The target is a Streptomyces protein annotated as containing a mycothiol-dependent maleylpyruvate isomerase metal-binding domain. The sequence shown may be only one domain of it.

Target sequence: MSGVSAVVKSHGLVVPPALKDEVEAAVQAVGSSWWGERLWRGPSGEQVSGQEVADHLAKTIARLERAGWRRKWLDDVEPGEPSPVDELSESSSVRAVLRAAVWALKEFAGSGGDRRLTLLSALADGVDDDTWMVSSRLMDLVLATRLGVPRANVTSWSERQGHTFDEVRDLAAVTAEVARRTGPKAGDR

The site is mostly helical. It includes a largely nonpolar stretch from Val97 to Phe108, and a more mixed surface from Leu120 to Asp140. Against it sits a three-helix minibinder of 64 residues.

Starting binder: MEKTIEEVLERLAEKAKDFPGDPLRTALHFLAIAERGKRRGETLDEVEERMVRALERFSREARR

The predicted pose of the binder on its target:
Amino acid sequence: MSGVSAVVKSHGLVVPPALKDEVEAAVQAVGSSWWGERLWRGPSGEQVSGQEVADHLAKTIARLERAGWRRKWLDDVEPGEPSPVDELSESSSVRAVLRAAVWALKEFAGSGGDRRLTLLSALADGVDDDTWMVSSRLMDLVLATRLGVPRANVTSWSERQGHTFDEVRDLAAVTAEVARRTGPKAGDR
Amino acid sequence: MEKTIEEVLERLAEKAKDFPGDPLRTALHFLAIAERGKRRGETLDEVEERMVRALERFSREARR
């Protein structure tokens, strides 16, 4: 039994010791990123601090723990029905955006009672667009580093079968630590 | 009178002409916007506005 009272009684993210090397690799990836300082700027041009990212990721995971985690289209796709990901990979840029809009609006209009959250739903809620989009970008970078590839998409990755909530939580923990170590300080411009 | 999904799609199509951004990332964010709007009881107009803003922001991000 843990002798530390709810050791992180809070919803803080703790990097598992086995992933400390991953943190170091991701810190290096931030430093060499072609994004440069733009890594920390949201769509409005506002800078997001490393601590803001870390806090948001902790809250995101806490929301997922409370509400439950689900994979949206991999769990709900009808047999034989193309998934949004498959159709997007076959389309032009304009067509892909329109197909995404159709799927999103059908989901908005549909009846639904599942209170569980997808990673993206939890991530995109409760904060401004700059904070969650910078957080998502940093998670993509950490995931790409883990996979040894130039680009990754954490949301698509989390929706694939074979990945667990523990893996999502661990990725968020690594990302939060990277953000604290490499991100701008609060109050900087 | 009442805004329809088809009208929202028409506006999104116009905004998406020559979109320079990542279609997969955009698709996933549209799904997040819709899920949030549903859970929070947002109107179709509010969801549309968020989707249009996302397109504009991703376009700027891709051009930088």

All structures and outcomes here come from computational prediction, with no binding measured. Each trial is compared with the baseline, the best design so far. Edited residues belong to the binder, and any residue numbered above 64 belongs to the target.

## Trial 1: Leu31 and Leu44

Leu31 to Trp with Leu44 to Tyr gives a poorer predicted binder. Leu31 rests against Trp73, Trp103 and Ala104, and Leu44 against Phe108. The variant cannot be placed reliably. Either larger ring may crowd its site, and the baseline stays.

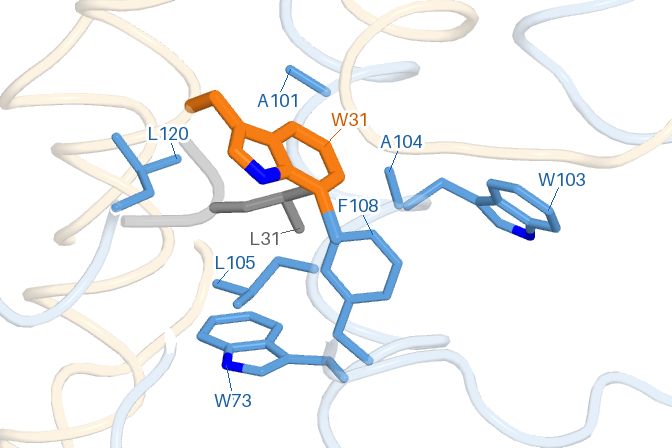
Leu31 to Trp near Trp73, Trp103 and Ala104, with the old side chain gray, the new one orange and target residues blue. These views use one predicted model apiece and draw its polar contacts as dashes; the text follows the consensus of the predictions, so the two can differ.

## Trial 2: Pro23 and Arg36

Pro23 to Glu and Arg36 to Asp are together inferior by the score. Pro23 only grazes Ser93 and Ala96, but Arg36 forms a salt bridge with Asp125. The new binding position is uncertain, though an acid facing Asp125 would plausibly be repelled. Neither edit is kept.

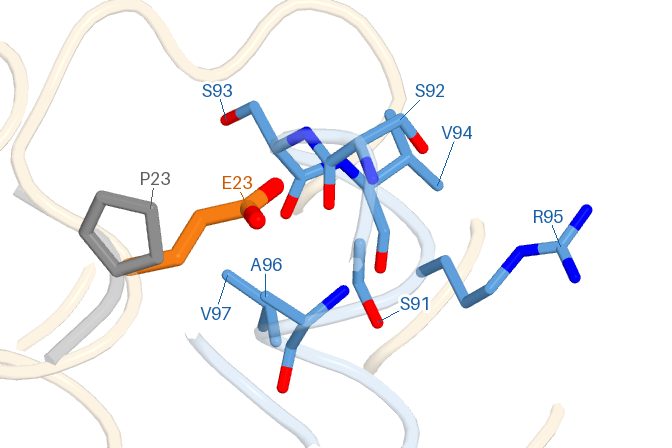
Pro23 to Glu near Ser93 and Ala96, laid onto the earlier design's pose.

## Trial 3: Arg39 and Met51

Changing Arg39 to Met and Met51 to Trp yields a poorer predicted binder. The original residues lie against Leu117 and Leu105, respectively. No trustworthy complex emerges, so crowding by the rigid Trp is only a guess. The baseline stands.

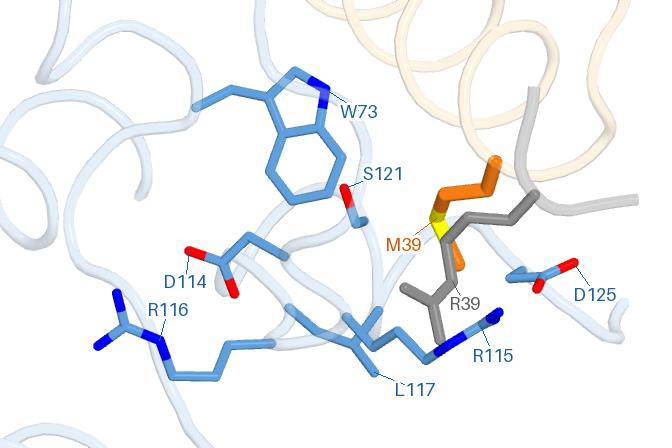
Arg39 to Met near Leu117 and Asp125.

## Trial 4: Leu12 and Leu24

With Leu12 to Gln and Leu24 to Met, the design is inferior by the score and is dropped. Leu12 brushes Leu98 and Ala101, while Leu24 brushes Val85 and Leu88. These light contacts do not explain the result, and the variant's placement is unresolved. Polar Gln may suit its nonpolar surroundings badly.

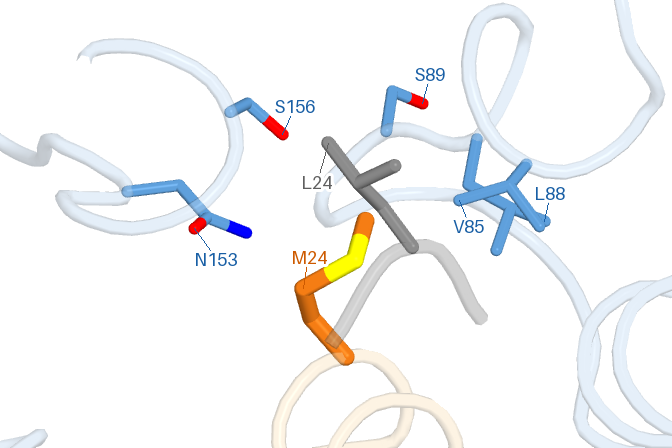
Leu24 to Met near Val85 and Leu88.

## Trial 5: Ala34 and Arg57

Ala34 to Pro plus Arg57 to Lys makes a poorer predicted binder, and is set aside. Ala34 sits against Ala104, and Arg57 touches the target's Pro43 and pairs with Asp129. The model finds no dependable arrangement. Proline lacks the backbone hydrogen bond donor a helix needs, so it may disrupt the second helix.

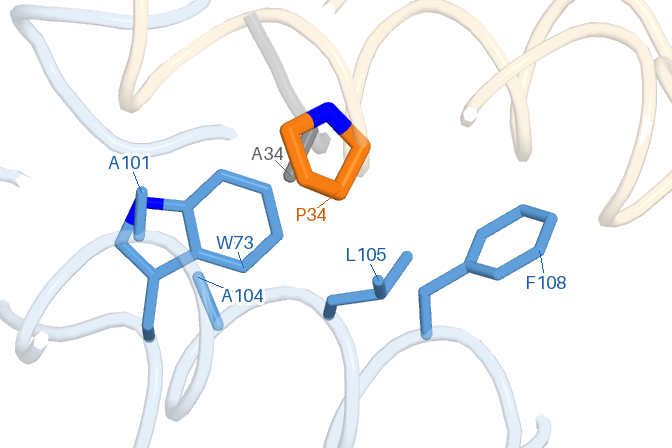
Ala34 to Pro near Ala104 and Phe108.

## Trial 6: Phe19 and Phe30

Phe19 to Asn and Phe30 to Glu leave the design inferior by the score. Phe19 skims Ser93 and Val97, whereas Phe30 covers Val97, Ala100 and Ala101. The variant's docking is unclear, but burying a charge on that nonpolar patch would probably be costly. Both phenylalanines stay.

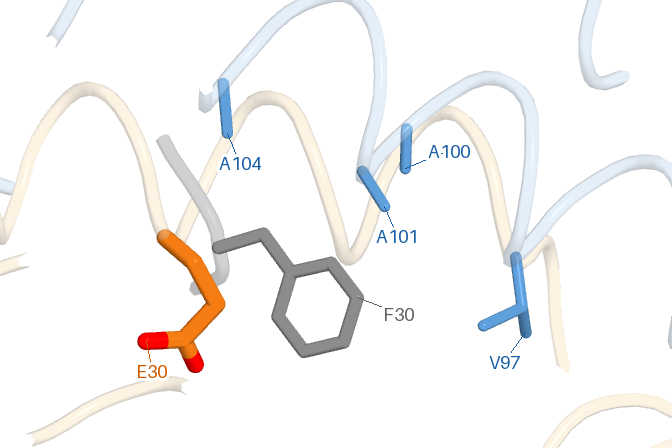
Phe30 to Glu near Val97, Ala100 and Ala101, laid onto the earlier design's pose.

## Trial 7: Leu31 and Ala32

Leu31 to Phe with Ala32 to Val gives a better predicted binder. Phe31 keeps the contacts with Trp73, Trp103 and Ala104. Val32 retains Leu120 and also reaches Ala124 and Trp132, while the binder's Leu28 now meets Leu120. Modest added bulk seems to fill this surface more fully, though the credit cannot be divided. This becomes the baseline.

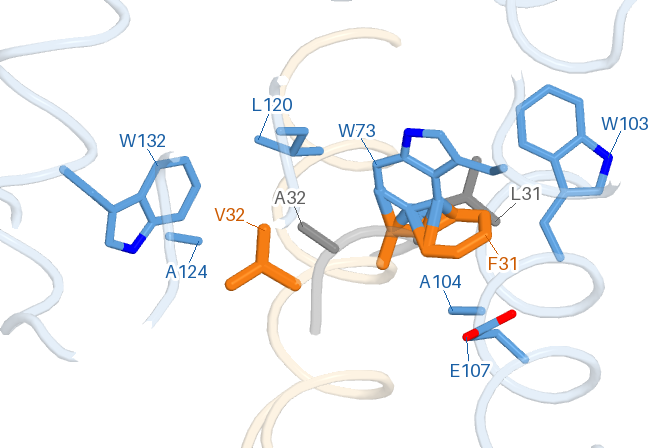
Leu31 to Phe and Ala32 to Val near Trp103, Leu120, Ala124 and Trp132.

## Trial 8: Arg25 and Phe30

The pairing of Arg25 to Glu and Phe30 to Arg is far inferior by the score. Arg25 lies close to the like-charged Arg137, so an acid looks reasonable there. Arg30, however, would bring charge to the nonpolar patch around Val97, as Glu30 would. That is the likelier problem, although no reliable structure shows it. The baseline is unchanged.

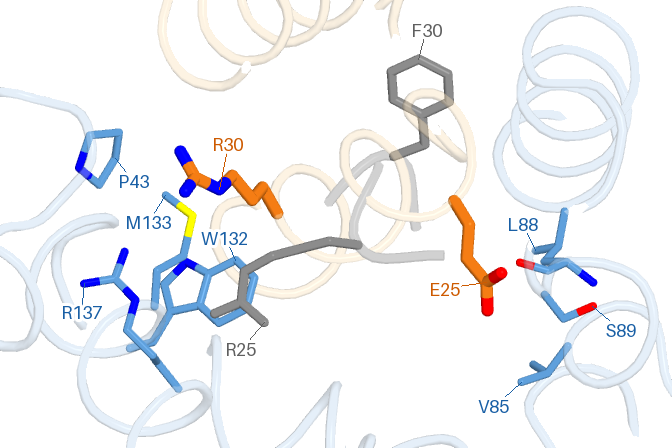
Phe30 to Arg and Arg25 to Glu, laid onto the earlier design's pose, with Trp132, Met133 and Arg137.

## Trial 9: Arg25 and Leu28

Arg25 to Glu, now with Leu28 to Lys, produces a far better predicted binder. Glu25 replaces the repulsion from Arg137 with a salt bridge and lies against the target's Trp35 and Met133. Leu28 touched Leu120 and Thr155. Lys28 keeps Leu120, adds Trp132, hydrogen bonds to Ser136 and pairs with Asp140.

Lysine suits such a site because its carbon chain can pack while its charged tip reaches polar partners. Elsewhere, the binder's Asp22 and Leu24 engage Arg151, and its Arg36 bonds to the Val127 backbone. Both edits carry forward, and the result points further to Arg30 as the trouble in trial 8.

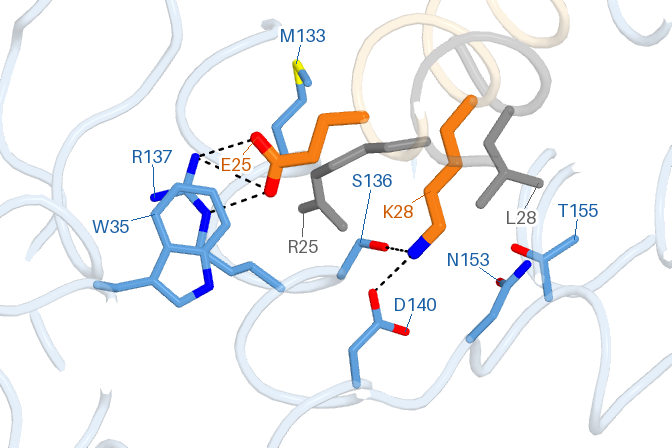
Leu28 to Lys and Arg25 to Glu near Ser136, Arg137 and Asp140.

## Trial 10: Ala27 and Val47

A poorer predicted binder results from Ala27 to Asp and Val47 to Ala. Position 27 moves from Leu88 to Ala100 without finding a charge partner, and the smaller Ala47 still touches Phe108. Despite some new contacts elsewhere, the binder's Phe31 loses Trp73 and Trp103. An unpaired charge or thinner packing could be responsible, and neither edit is retained.

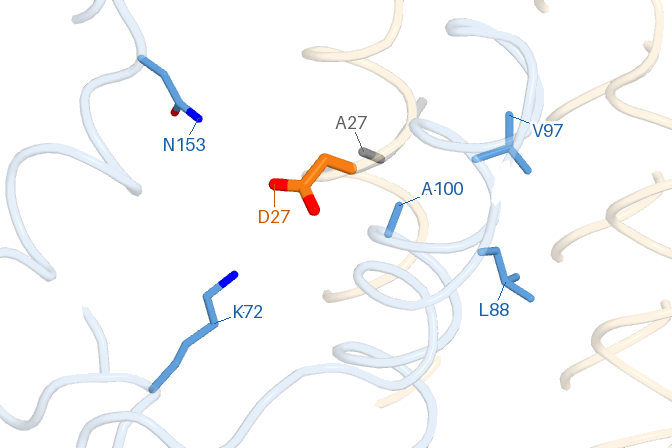
Ala27 to Asp near Leu88 and Ala100.

## Trial 11: Glu35 and Lys38

Glu35 to Gln with Lys38 to Arg is about level by the score. Gln35 removes a like-charge encounter with Glu107 and hydrogen bonds to Ser121. Arg38 preserves the contacts with Glu107 and Phe108, but loses the lysine's bonds to the backbone of Gly110 and Ser111. Gains and losses may cancel, and the baseline holds.

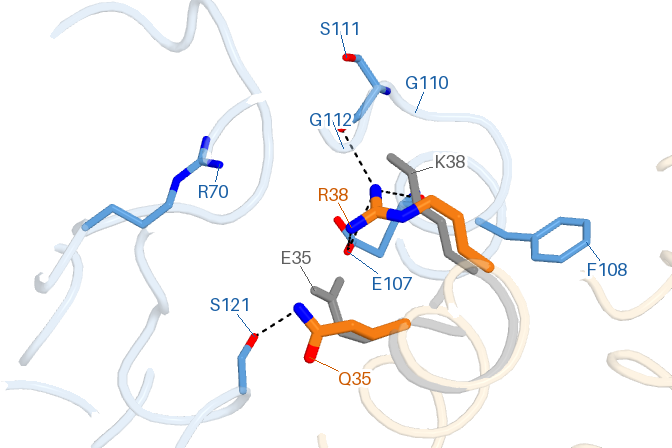
Lys38 to Arg and Glu35 to Gln near Glu107, Gly110 and Ser121.

## Trial 12: Asp22 and Lys38

Asp22 to Gly and Lys38 to Glu make a far poorer predicted binder. Gly22 gives up the salt bridge with Arg151. Glu38 keeps only Phe108, losing the Glu107 salt bridge and the backbone hydrogen bonds. The binder shifts, and its Val8 and Leu9 leave Leu105. The lost charge pairs probably helped hold it in place, and the edits are discarded.

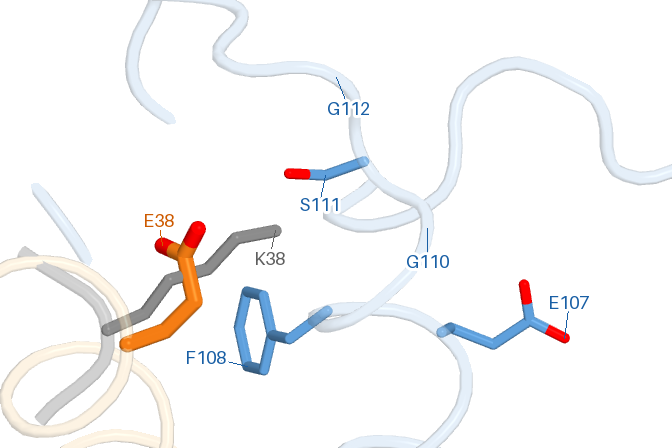
Lys38 to Glu near Glu107, Phe108 and Gly110.

## Trial 13: Phe31 and Val32

After Phe31 to Ile and Val32 to Asn, the design is far inferior by the score. Ile31 keeps most of the ring's neighbors, trading Pro84 for Leu120. Asn32 loses Leu120, and the binder's Arg36 loses its bond to Val127. These modest changes do not fully explain the drop, though a polar amide beside Ala124 and Trp132 may be unfavorable. Phe31 and Val32 remain.

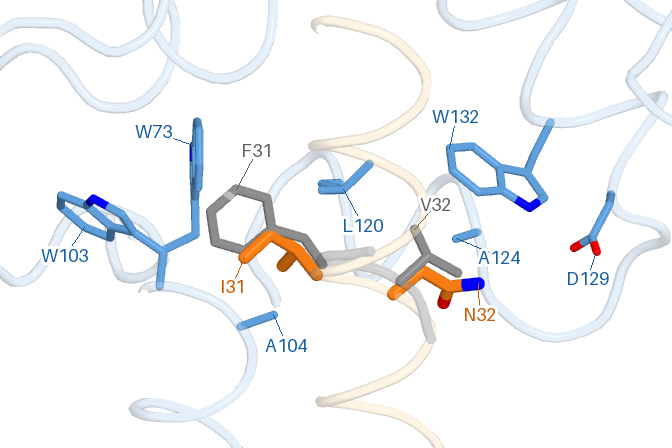
Phe31 to Ile and Val32 to Asn near Trp103, Leu120 and Trp132.

## Trial 14: Pro23 and Glu25

Pro23 to Leu combined with Glu25 to Asn is a far poorer predicted binder. Leu23 gains contacts with Ser93 and Ala96, where the proline had no steady partner. Asn25 keeps Met133 but loses Arg137 and the target's Trp35. The missing salt bridge is a likely cause, though proline may also help start the helix. The baseline is kept.

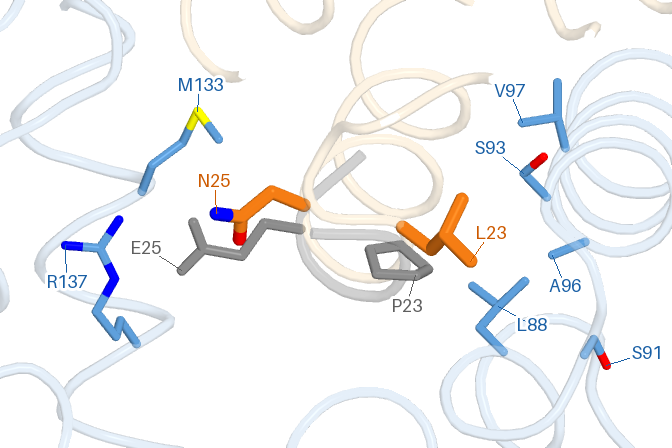
Pro23 to Leu and Glu25 to Asn near Ser93, Ala96 and Arg137.

## Trial 15: Leu12 and Arg57

Leu12 to Ile with Arg57 to Lys proves superior by the score. Ile12 settles against Leu98, which the leucine only grazed. Lys57 loses the Asp129 salt bridge and scarcely reaches the target's Pro43. The binder's Phe31 gains Glu107 and Leu120 but leaves Ala104. Closer packing may outweigh the lost bridge, though neither edit is isolated. Both join the baseline, and the tolerance of Lys57 suggests that Pro34 was the difficulty in trial 5.

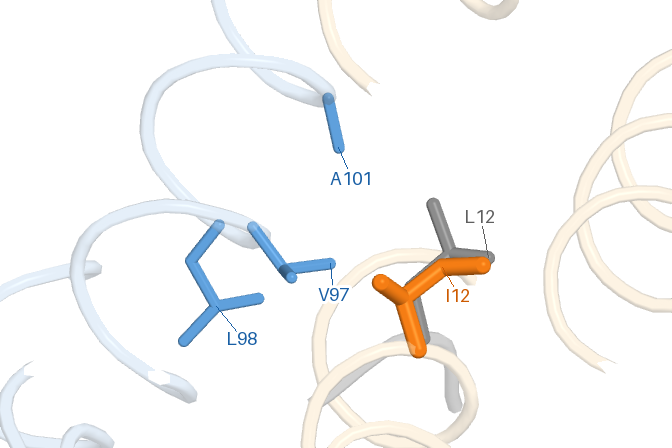
Leu12 to Ile near Val97, Leu98 and Ala101.

## Trial 16: Pro20 and Glu42

Pro20 to Glu and Glu42 to Leu give a poorer predicted binder, so neither is adopted. Both lie in loops. Position 20 has no lasting target contact in either form, and position 42 only skims Phe108. Elsewhere, the binder's Ala16 loses Val94 and Val97, while its Ile5 and Met51 gain Leu105. The contacts offer no clear explanation.

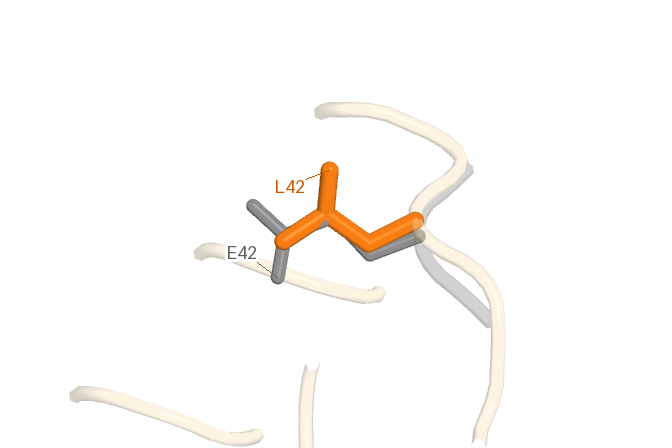
Glu42 to Leu, with no target residue close enough to be drawn.

## What the target wants

The best design comes from trial 15 and carries Ile12, Glu25, Lys28, Phe31, Val32 and Lys57. It is a far better predicted binder than the start, with a confidently modelled interface.

Final binder: MEKTIEEVLERIAEKAKDFPGDPLETAKHFFVIAERGKRRGETLDEVEERMVRALEKFSREARR

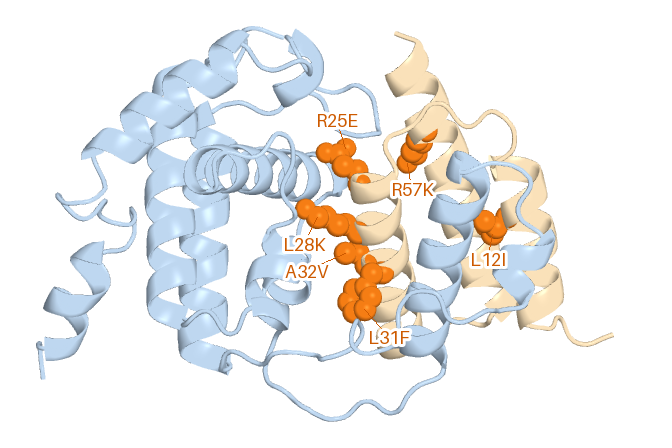
The final complex, with the target pale blue, the binder pale orange and the side chains that differ from the start as orange spheres.

The predictions favor a nonpolar center carried by the binder's second helix: Phe30 over Val97, Ala100 and Ala101, Phe31 against Trp103 and Leu120, and Val32 against Ala124 and Trp132. On the flanks, the binder's Val8, Leu9 and Ile12 cover the strip from Leu98 to Leu105, and its Leu44 and Val47 cover Phe108.

Around that center, they favor matched charges: binder acids at 22 and 25 for Arg151 and Arg137, lysine at 28 for Asp140, and a base at 38 for Glu107. The binder's Arg36 pairs with Asp129, while the salt bridge from position 57 appears dispensable.

The predictions disfavor designs with charge at 27 or 30, a polar residue at 32, proline at 34, an acid at 36 or 38, or tryptophan at 31 or 51. Because every edit was tested with a partner, these preferences for single positions remain inferences.